# Mutating a nanobody against anhydro-N-acetylmuramic acid kinase

The target was anhydro-N-acetylmuramic acid kinase from Eubacteriales, possibly a single domain of it: MEKIIQTPRLTLRPIRETDFETTYAYTGDLEGTRYMVFLPHKTPDEARKFLRAAAREWAKPHPGYFEFAVLLQGQHIGGVALTLCEEDGTSELGWILRRDHWGKGYATEAAQALVGFAREIGIQKLIAHCDHRNTGSYRVMEHLGMTLEKTGVRPYQEAGAPVAEYQYALTL

The starting binder was a 116-residue nanobody: EVQLVESGGGLVQAGGSLGLSCSASGLTDGVNPMGWYRQAPGKQREFVARISSDDRIVYADTVKGRFTISRDNAKNTVYLQMNSLKPEDTAVYYCSSVRFLYTVYWGQGTLVTVSS

Predicted starting complex, target first:
């Protein structure tokens, strides 16, 4: 499947294995991934395995996962994804940008484009998760028109007490 | 569809041993990190052990030396061997994994009761 989405400032295209250097720059960033459950990627091999699997999904006639490279004037600055969660027509949005591109509305702009894409492919409900302390993330969710649906437990993979996880939702 | 199914829970006397397993299906993005968590009645869910996609292992301090996590990639299954069990190990034990970067999955849990 080949899908390209244009927004006022961004181009979203299928992520490729050749995006390795620019992808690892943000998936391997300890500070930028502090609220992500199973990041950072601690080795280049983890990032390459991710890219190979994500590119393989794009090659399917019916992908279960859509990872877009987020380009700003041709520069790959992050990713935005839709994961199909089959149980009730629900799908999950996710995003991550390079830290030097935070605070400029790019995450909201990219995620809004994926709301449009989700509608095109017949998704009926979107969800997104974040650590309750990640105000930047849930502000993006609010700007998308999502509302807090429930609170859960976030399973951080290493030290620390478990923290509350927000689940936001949007009916399409 | 991704599903995680825990098994092996039950009643055991203090000092005893129990093995848990978590079978994963629908994880098509390669070898995924897998973790064990537990929740005692009236308490928050807590981390127990994790194995990364490249086999790095971490344990909670409260279980080090008593619990062992392992994985069989051919069966897409992760195990938790629990030895020298104590009454404070009584909890519902959950496995968890992630698909790609964002989507976290939980199993339904399996109850472990350690009697004194």
């Amino acid at each position: 499947m080949e899908k390209i989405i244009q927004t006022p400032r961004l181009t979203l295209r299928p992520i490729r294995e050749t995006d390795f250097e620019t992808t690892y720059a943000y998936t391997g960033d300890l500070e930028g991934t502090r609220y992500m459950v199973f990041l950072p990627h601690k080795t280049p091999d983890e990032a390459r395995k991710f890219l190979r699997a994500a590119a393989r999904e794009w090659a399917k006639p019916h992908p279960g996962y859509f990872e877009f490279a987020v380009l700003l004037q041709g520069q790959h600055i992050g990713g935005v994804a839709l994961t199909l969660c089959e149980e009730d027509g629900t799908s999950e949005l996710g995003w991550i940008l390079r830290r030097d591109h935070w605070g400029k509305g790019y995450a909201t702009e990219a995620a809004q484009a994926l709301v449009g894409f989700a509608r095109e492919i017949g998704i009926q409900k979107l969800i997104a998760h974040c650590d309750h302390r990640n105000t930047g993330s849930y502000r993006v969710m609010e700007h998308l028109g999502m509302t807090l649906e429930k609170t859960g437990v976030r399973p951080y993979q290493e030290a620390g007490a478990p923290v509350a996880e927000y689940q936001y939702a949007l009916t399409l | 569809e991704v599903q995680l199914v825990e098994s092996g829970g039950g009643l055991v006397q203090a000092g005893g041993s129990l093995g848990l397993s978590c079978s994963a299906s629908g994880l098509t993005d390669g070898v995924n990190p897998m973790g064990w968590y537990r929740q005692a009645p009236g308490k928050q869910r807590e981390f127990v052990a994790r194995i990364s996609s490249d086999d790095r292992i971490v344990y909670a301090d409260t279980v080090k030396g008593r619990f062992t996590i392992s994985r069989d990639n051919a069966k897409n299954t992760v195990y938790l061997q629990m030895n020298s069990l104590k009454p404070e190990d009584t909890a519902v034990y959950y496995c968890s994994s992630v698909r790609f970067l964002y989507t976290v999955y939980w199993g339904q849990g399996t109850l472990v009761t350690v009697s004194s």

Residues are numbered sequentially along each chain, without an antibody scheme. All structures and changes in binding were predicted by computer, and none was measured experimentally.

The site included a largely hydrophobic patch formed by the target's Met36, Ala81, Gly94, Trp95 and Ile96. A helical stretch presented Glu46, Phe50 and Glu57, while loops supplied Phe38 and the segment from Pro155 to Pro162. The nanobody met this surface with all three CDRs and part of its framework.

## 1. Phe100 to Asn

Phe100, in CDR3, lay against the target's Phe50, Ala53, Ala54, Glu57 and Tyr65. With Asn there, predicted binding was about the same, and the starting design remained the running best. Asn kept the contact with Tyr65 and hydrogen-bonded to the target's Thr83. That bond, with another from the binder's Thr28 to the target's Lys60, may have offset the lost packing.

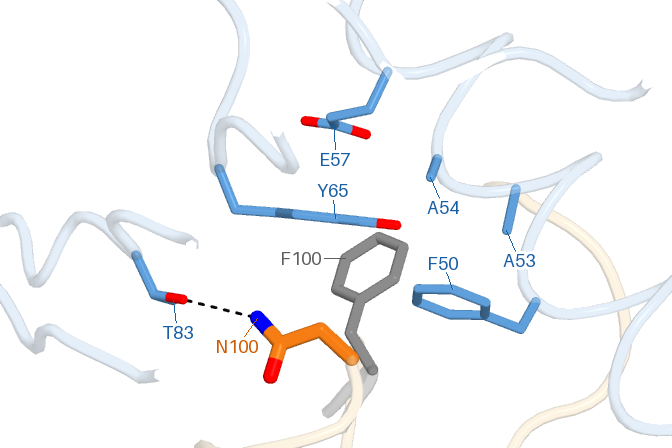
Phe100 (gray) to Asn (orange), with target residues including Phe50, Tyr65 and Thr83 in blue. These views use one predicted model apiece and draw its polar contacts as dashes; the text follows the consensus of the predictions, so the two can differ.

## 2. Tyr102 to Asn

Tyr102, also in CDR3, covered the target's Met36, Ala81, Gly94, Trp95 and Ile96. Predicted affinity decreased with Asn. The short amide only grazed the target, probably leaving the hydrophobic patch unfilled, and the neighbouring Thr103 lost its hydrogen bond to the target's Glu92.

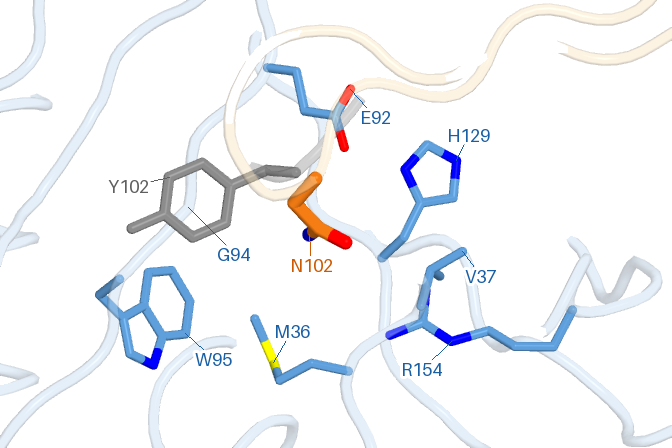
Tyr102 to Asn, near the target's Met36, Glu92 and Trp95.

## 3. Arg50 to Thr and Val98 to Met

Arg50 in CDR2 touched the target's Phe38 and Gln157, and Val98 in CDR3 also met Phe38. The pair left predicted binding essentially unchanged and was not kept. Thr retained only Gln157, while Met reached both target residues, so the longer side chain may have compensated for the shorter one.

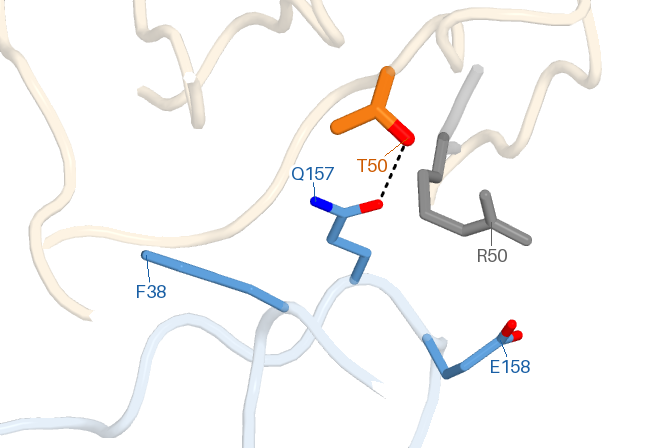
Arg50 to Thr, with the target's Phe38, Gln157 and Glu158.

## 4. Arg50 to Trp and Arg56 to Lys

Arg50 rested on the target's Phe38 and Gln157, while Arg56, further along CDR2, lay against the target's Lys42 and formed a salt bridge with its Glu46. Predicted binding was weaker. Trp kept both partners and added a hydrogen bond to Gln157, but Lys lost both of its own. The broken salt bridge is a plausible cause, though neither mutation was tested alone.

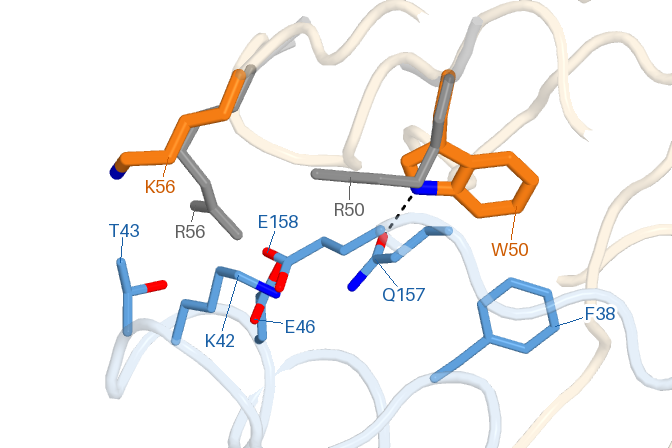
Arg50 to Trp and Arg56 to Lys, with the target's Phe38, Lys42, Glu46 and Gln157.

## 5. Val58 to Ile and Tyr105 to Leu

Val58 in CDR2 had no consistent partner, and Tyr105 in CDR3 only brushed the target's Thr83. Predicted affinity increased, making this variant the running best. Neither new side chain held a stable contact, so the effect was probably indirect and cannot be assigned to either. The binder's Tyr102 gained a hydrogen bond to the target's Glu67, and framework Trp106 gained one to the target backbone at Val153.

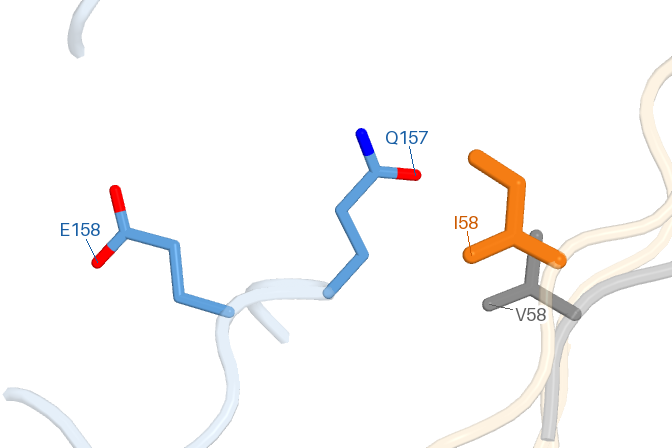
Val58 to Ile, near the target's Gln157 and Glu158.

## 6. Ser53 to His

Ser53 in CDR2 hydrogen-bonded to the target's Glu46 and, through its own backbone, to the target's Lys49. Histidine gave weaker predicted binding. It still bonded to Glu46, but the binder's Asp54 lost contact with that residue and with the target's Thr43, suggesting that the ring crowded its neighbour.

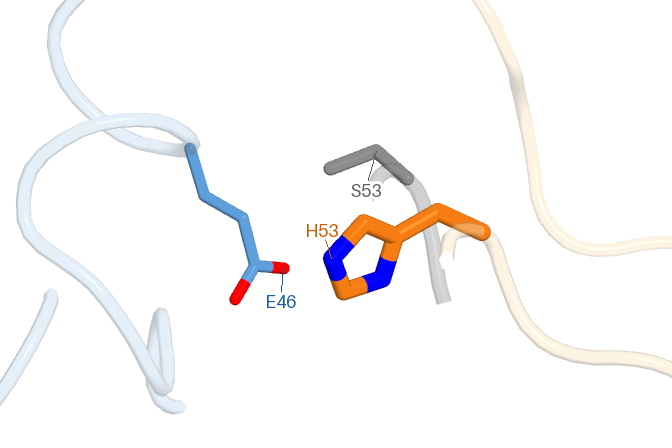
Ser53 to His, beside the target's Glu46.

## 7. Ser52 to Arg

Ser52, in the same loop, made only glancing contact with the target's Glu46. Predicted affinity held roughly level with Arg, so Ser stayed. Arg formed a salt bridge with Glu46, leaned on the target's Lys42 and bonded to the target backbone at Pro40. The cost of ordering and desolvating a long, charged side chain may have cancelled these gains.

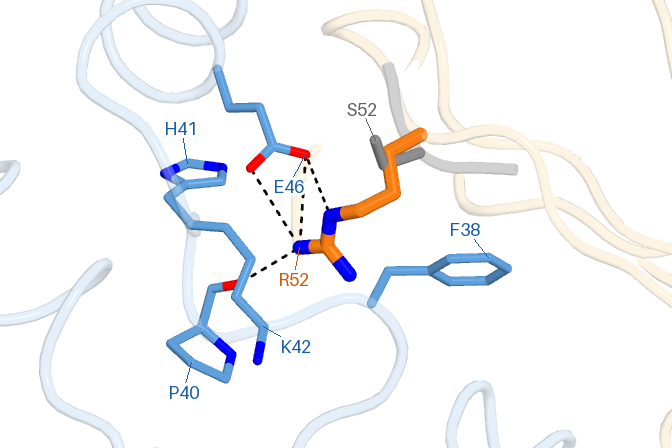
Ser52 to Arg, with the target's Pro40, Lys42 and Glu46.

## 8. Arg50 to Pro

In the running best, Arg50 lay against the target's Phe38. Proline decreased predicted affinity. The nanobody shifted, leaving Pro in marginal contact with the target's Tyr156, and CDR2 lost hydrogen bonds to the target's Thr43 and Lys49. Proline restricts the backbone and lacks an amide hydrogen, so it probably distorted the strand leading into the loop.

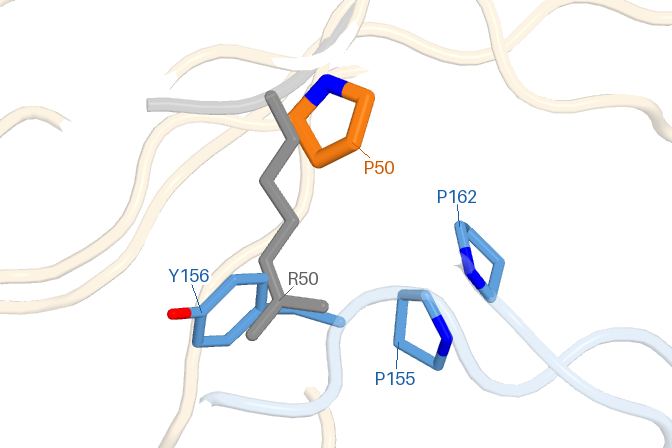
Arg50 to Pro, with the earlier binder overlaid on the new pose near the target's Pro155, Tyr156 and Pro162.

## 9. Asp54 to Ser

Asp54 in CDR2 hydrogen-bonded to the target's Thr43 and sat against its Glu46, another negative charge. With Ser, predicted binding was stronger, and the mutation joined the running best. Both Ser54 and the binder's Ser52 now hydrogen-bonded to Glu46. Exchanging a repelling carboxylate for a small hydrogen-bond donor likely explains the gain.

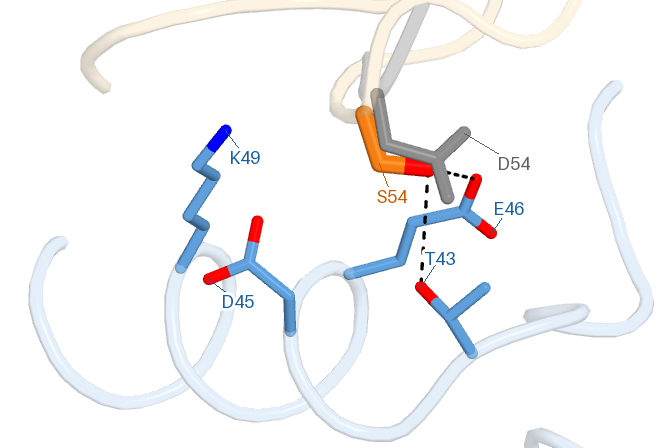
Asp54 to Ser, among the target's Thr43, Asp45, Glu46 and Lys49.

## 10. Gly35 to Arg

Gly35 in CDR1 scarcely reached the target's Phe38. Predicted affinity decreased when Arg replaced it. The new side chain met the target's Phe38 and Pro155 and bonded to its backbone at Gln157. Meanwhile, the binder's Arg50 left Phe38 for a salt bridge with the target's Glu158, hinting that the arginines competed for space.

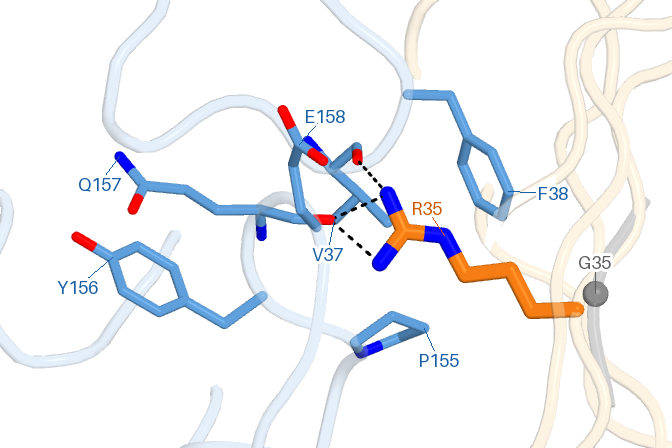
Gly35 to Arg, with the target's Phe38, Pro155 and Gln157.

## 11. Ser96 to Asn and Tyr102 to Trp

Ser96 in CDR3 skimmed the target's Phe38 and Pro155, while Tyr102 occupied the hydrophobic patch. This variant had much weaker predicted binding. Asn just reached the target's Gln157, and Trp kept most of the patch, exchanging the target's Ala81 for its Tyr65. The binder's Arg50 lost Phe38, and its Trp106 lost the bond to the target's Val153. Extra bulk at either position may have unseated the interface.

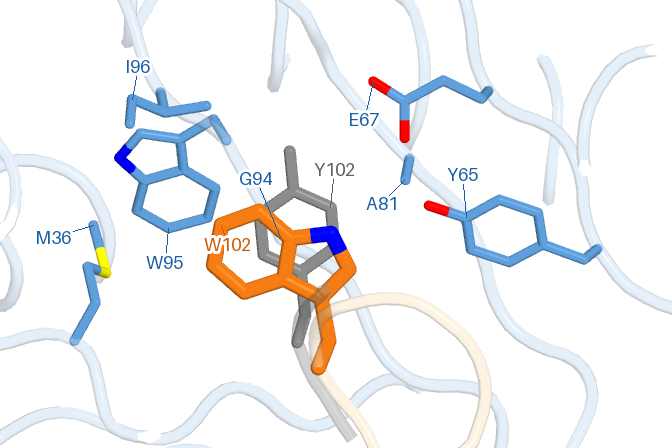
Tyr102 to Trp, among the target's Met36, Tyr65, Ala81 and Trp95.

## 12. Tyr102 to Gln

Tyr102 spanned the target patch around Met36 and Trp95. Glutamine made predicted binding weaker. Of the patch residues it held only Gly94, and the binder's Phe100 came away from the target's Phe50. As with Asn, a polar amide seemed a poor substitute for a broad ring.

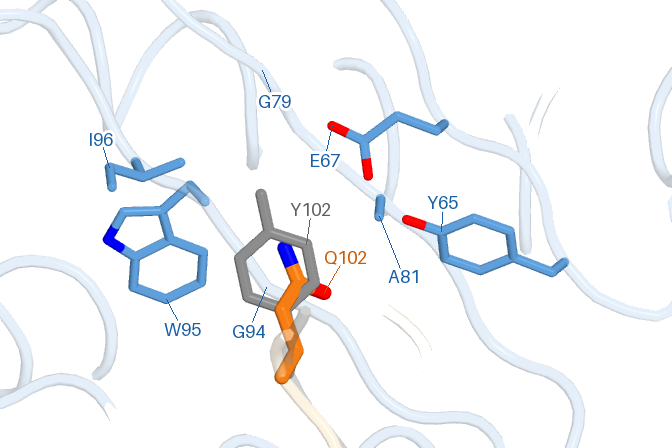
Tyr102 to Gln, near the target's Ala81, Gly94, Trp95 and Ile96.

## 13. Phe100 to Tyr and Tyr102 to Arg

Phe100 touched the target's Phe50, Ala53, Glu57 and Tyr65, and Tyr102 filled the nearby patch. Predicted affinity decreased sharply. Tyr100 hydrogen-bonded to Glu57 but lost Phe50 and Ala53. Arg102 formed a salt bridge with the target's Glu67 but kept only Gly94 of the patch. The polar gains apparently did not repay the lost packing, though each mutation's share is unknown.

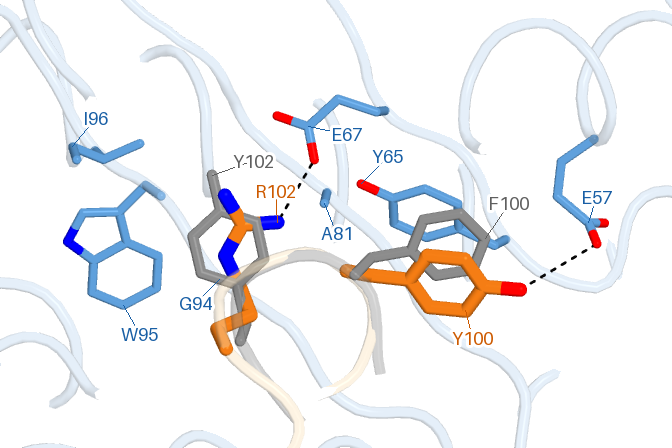
Phe100 to Tyr and Tyr102 to Arg, with the target's Glu57, Tyr65, Glu67 and Gly94.

## 14. Phe100 to Leu

Here Phe100, still against the target's Phe50, Ala53, Glu57 and Tyr65, was changed alone. Predicted binding was weaker with Leu. It retained only Phe50 and Tyr65, and the binder's Thr28 lost a hydrogen bond to Glu57. Reduced packing cannot be the whole explanation, since Asn lost more and was tolerated, albeit in the starting design.

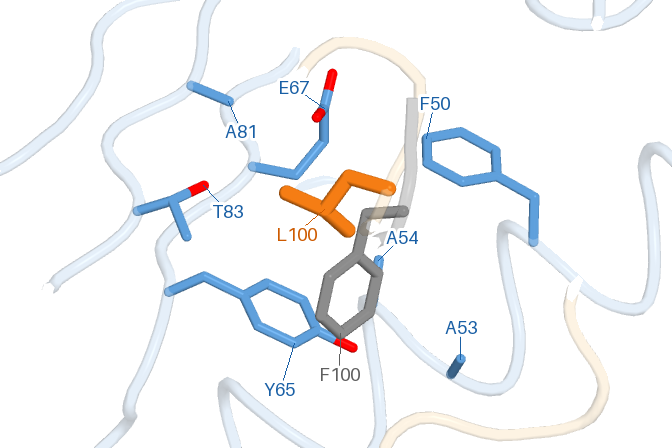
Phe100 to Leu, beside the target's Phe50, Ala53 and Tyr65.

## 15. Arg50 to Val

By now Arg50 touched the target's Phe38 and hydrogen-bonded to its backbone at Tyr156 and Gln157. Valine increased predicted affinity and was carried into the running best. It gave up those bonds but kept Phe38, while the binder's Arg56 gained a salt bridge with the target's Glu158. A compact, strand-friendly residue may have supplied the packing without the cost of burying a charge.

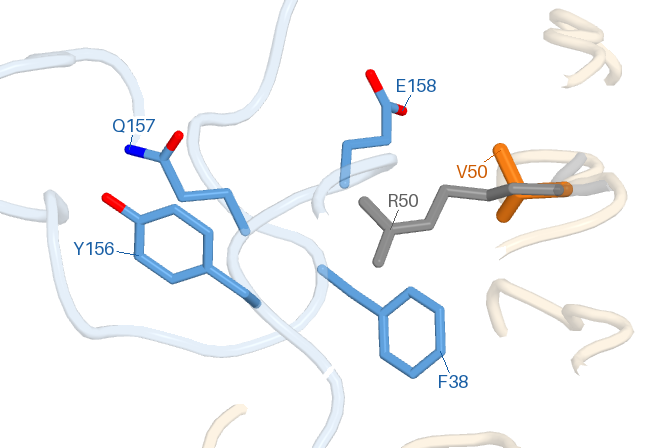
Arg50 to Val, with the target's Phe38, Tyr156, Gln157 and Glu158.

## 16. Val98 to Ala

Val98 nestled against the target's Val37 and Phe38. Trimming it to Ala gave weaker predicted binding. Only the Phe38 contact remained, and the nanobody shifted, its framework losing the target's Ala159 and Pro162 while finding other contacts nearby. Val probably provided enough bulk to hold the pose, as Met may have done in variant 3.

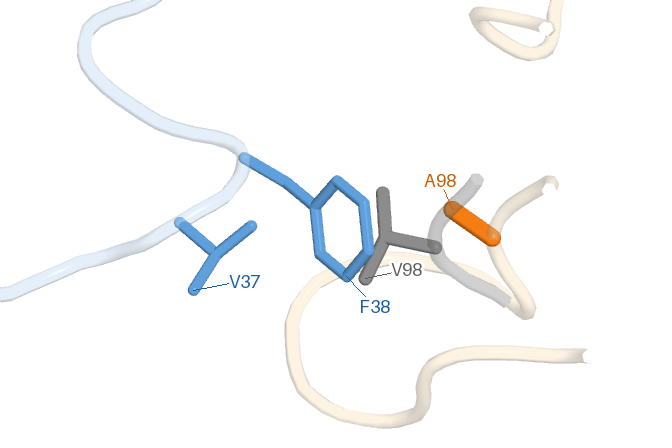
Val98 to Ala, next to the target's Val37 and Phe38.

## 17. Tyr102 to Asp

Tyr102 still lay across the target's Met36, Ala81, Gly94, Trp95 and Ile96. Aspartate caused a large decrease in predicted affinity. It formed a salt bridge with the target's Arg154 and bonded to the target backbone at Val37, but kept only Met36 of the patch. Vacating that surface and placing a charge beside it likely outweighed the new bonds.

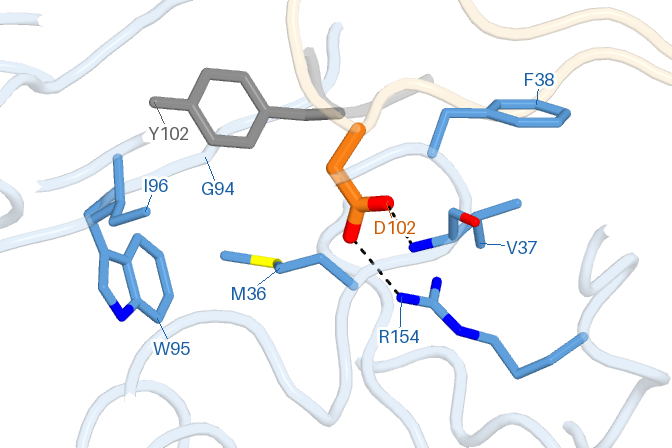
Tyr102 to Asp, with the target's Met36, Val37, Trp95 and Arg154.

## The final design and what the target wants

The best design was variant 15, which combined Arg50 to Val, Asp54 to Ser, Val58 to Ile and Tyr105 to Leu: EVQLVESGGGLVQAGGSLGLSCSASGLTDGVNPMGWYRQAPGKQREFVAVISSSDRIIYADTVKGRFTISRDNAKNTVYLQMNSLKPEDTAVYYCSSVRFLYTVLWGQGTLVTVSS

Its interface was modelled with confidence, and its predicted binding was much stronger than that of the starting design.

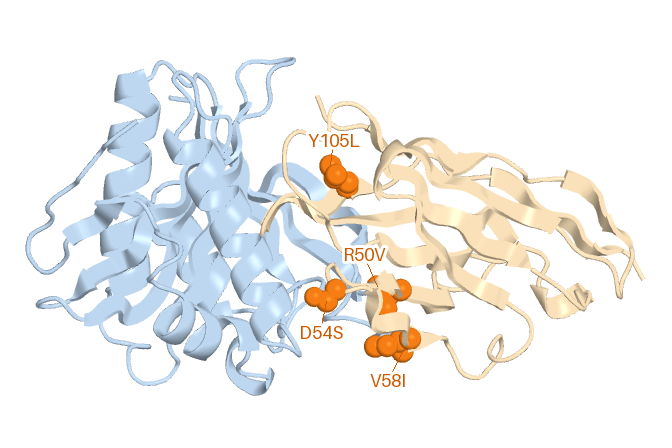
The final complex, with the target in pale blue, the binder in pale orange and the mutated side chains as orange spheres.

The predictions favored a CDR3 that covered the target's nonpolar surfaces. Tyr102 was the clearest case: every variant replacing it had weaker predicted binding, even with a new salt bridge, although Trp and Arg were tried only alongside other mutations. Position 98 favored a hydrophobic side chain larger than Ala against the target's Val37 and Phe38. At position 100, Phe did better than Leu, but Asn was tolerated.

In CDR2, the predictions favored Val50 against the target's Phe38 and small, neutral hydrogen-bonding residues at positions 53 and 54 near the target's Asp45 and Glu46. Arg56, which paired with the target's Glu46 and Glu158, looked worth retaining. Ile58 and Leu105 were supported only as a pair, with Ile58 eventually resting on the target's Glu158 and Ala159. Framework residues Tyr37, Arg45, Phe47 and Trp106 completed the interface along the target's Val153 to Pro162, but were never varied.

The predictions argued against an acid at binder position 54, proline at 50, bulky residues at 35 or 53, and trading the ring at 102 for polar contacts.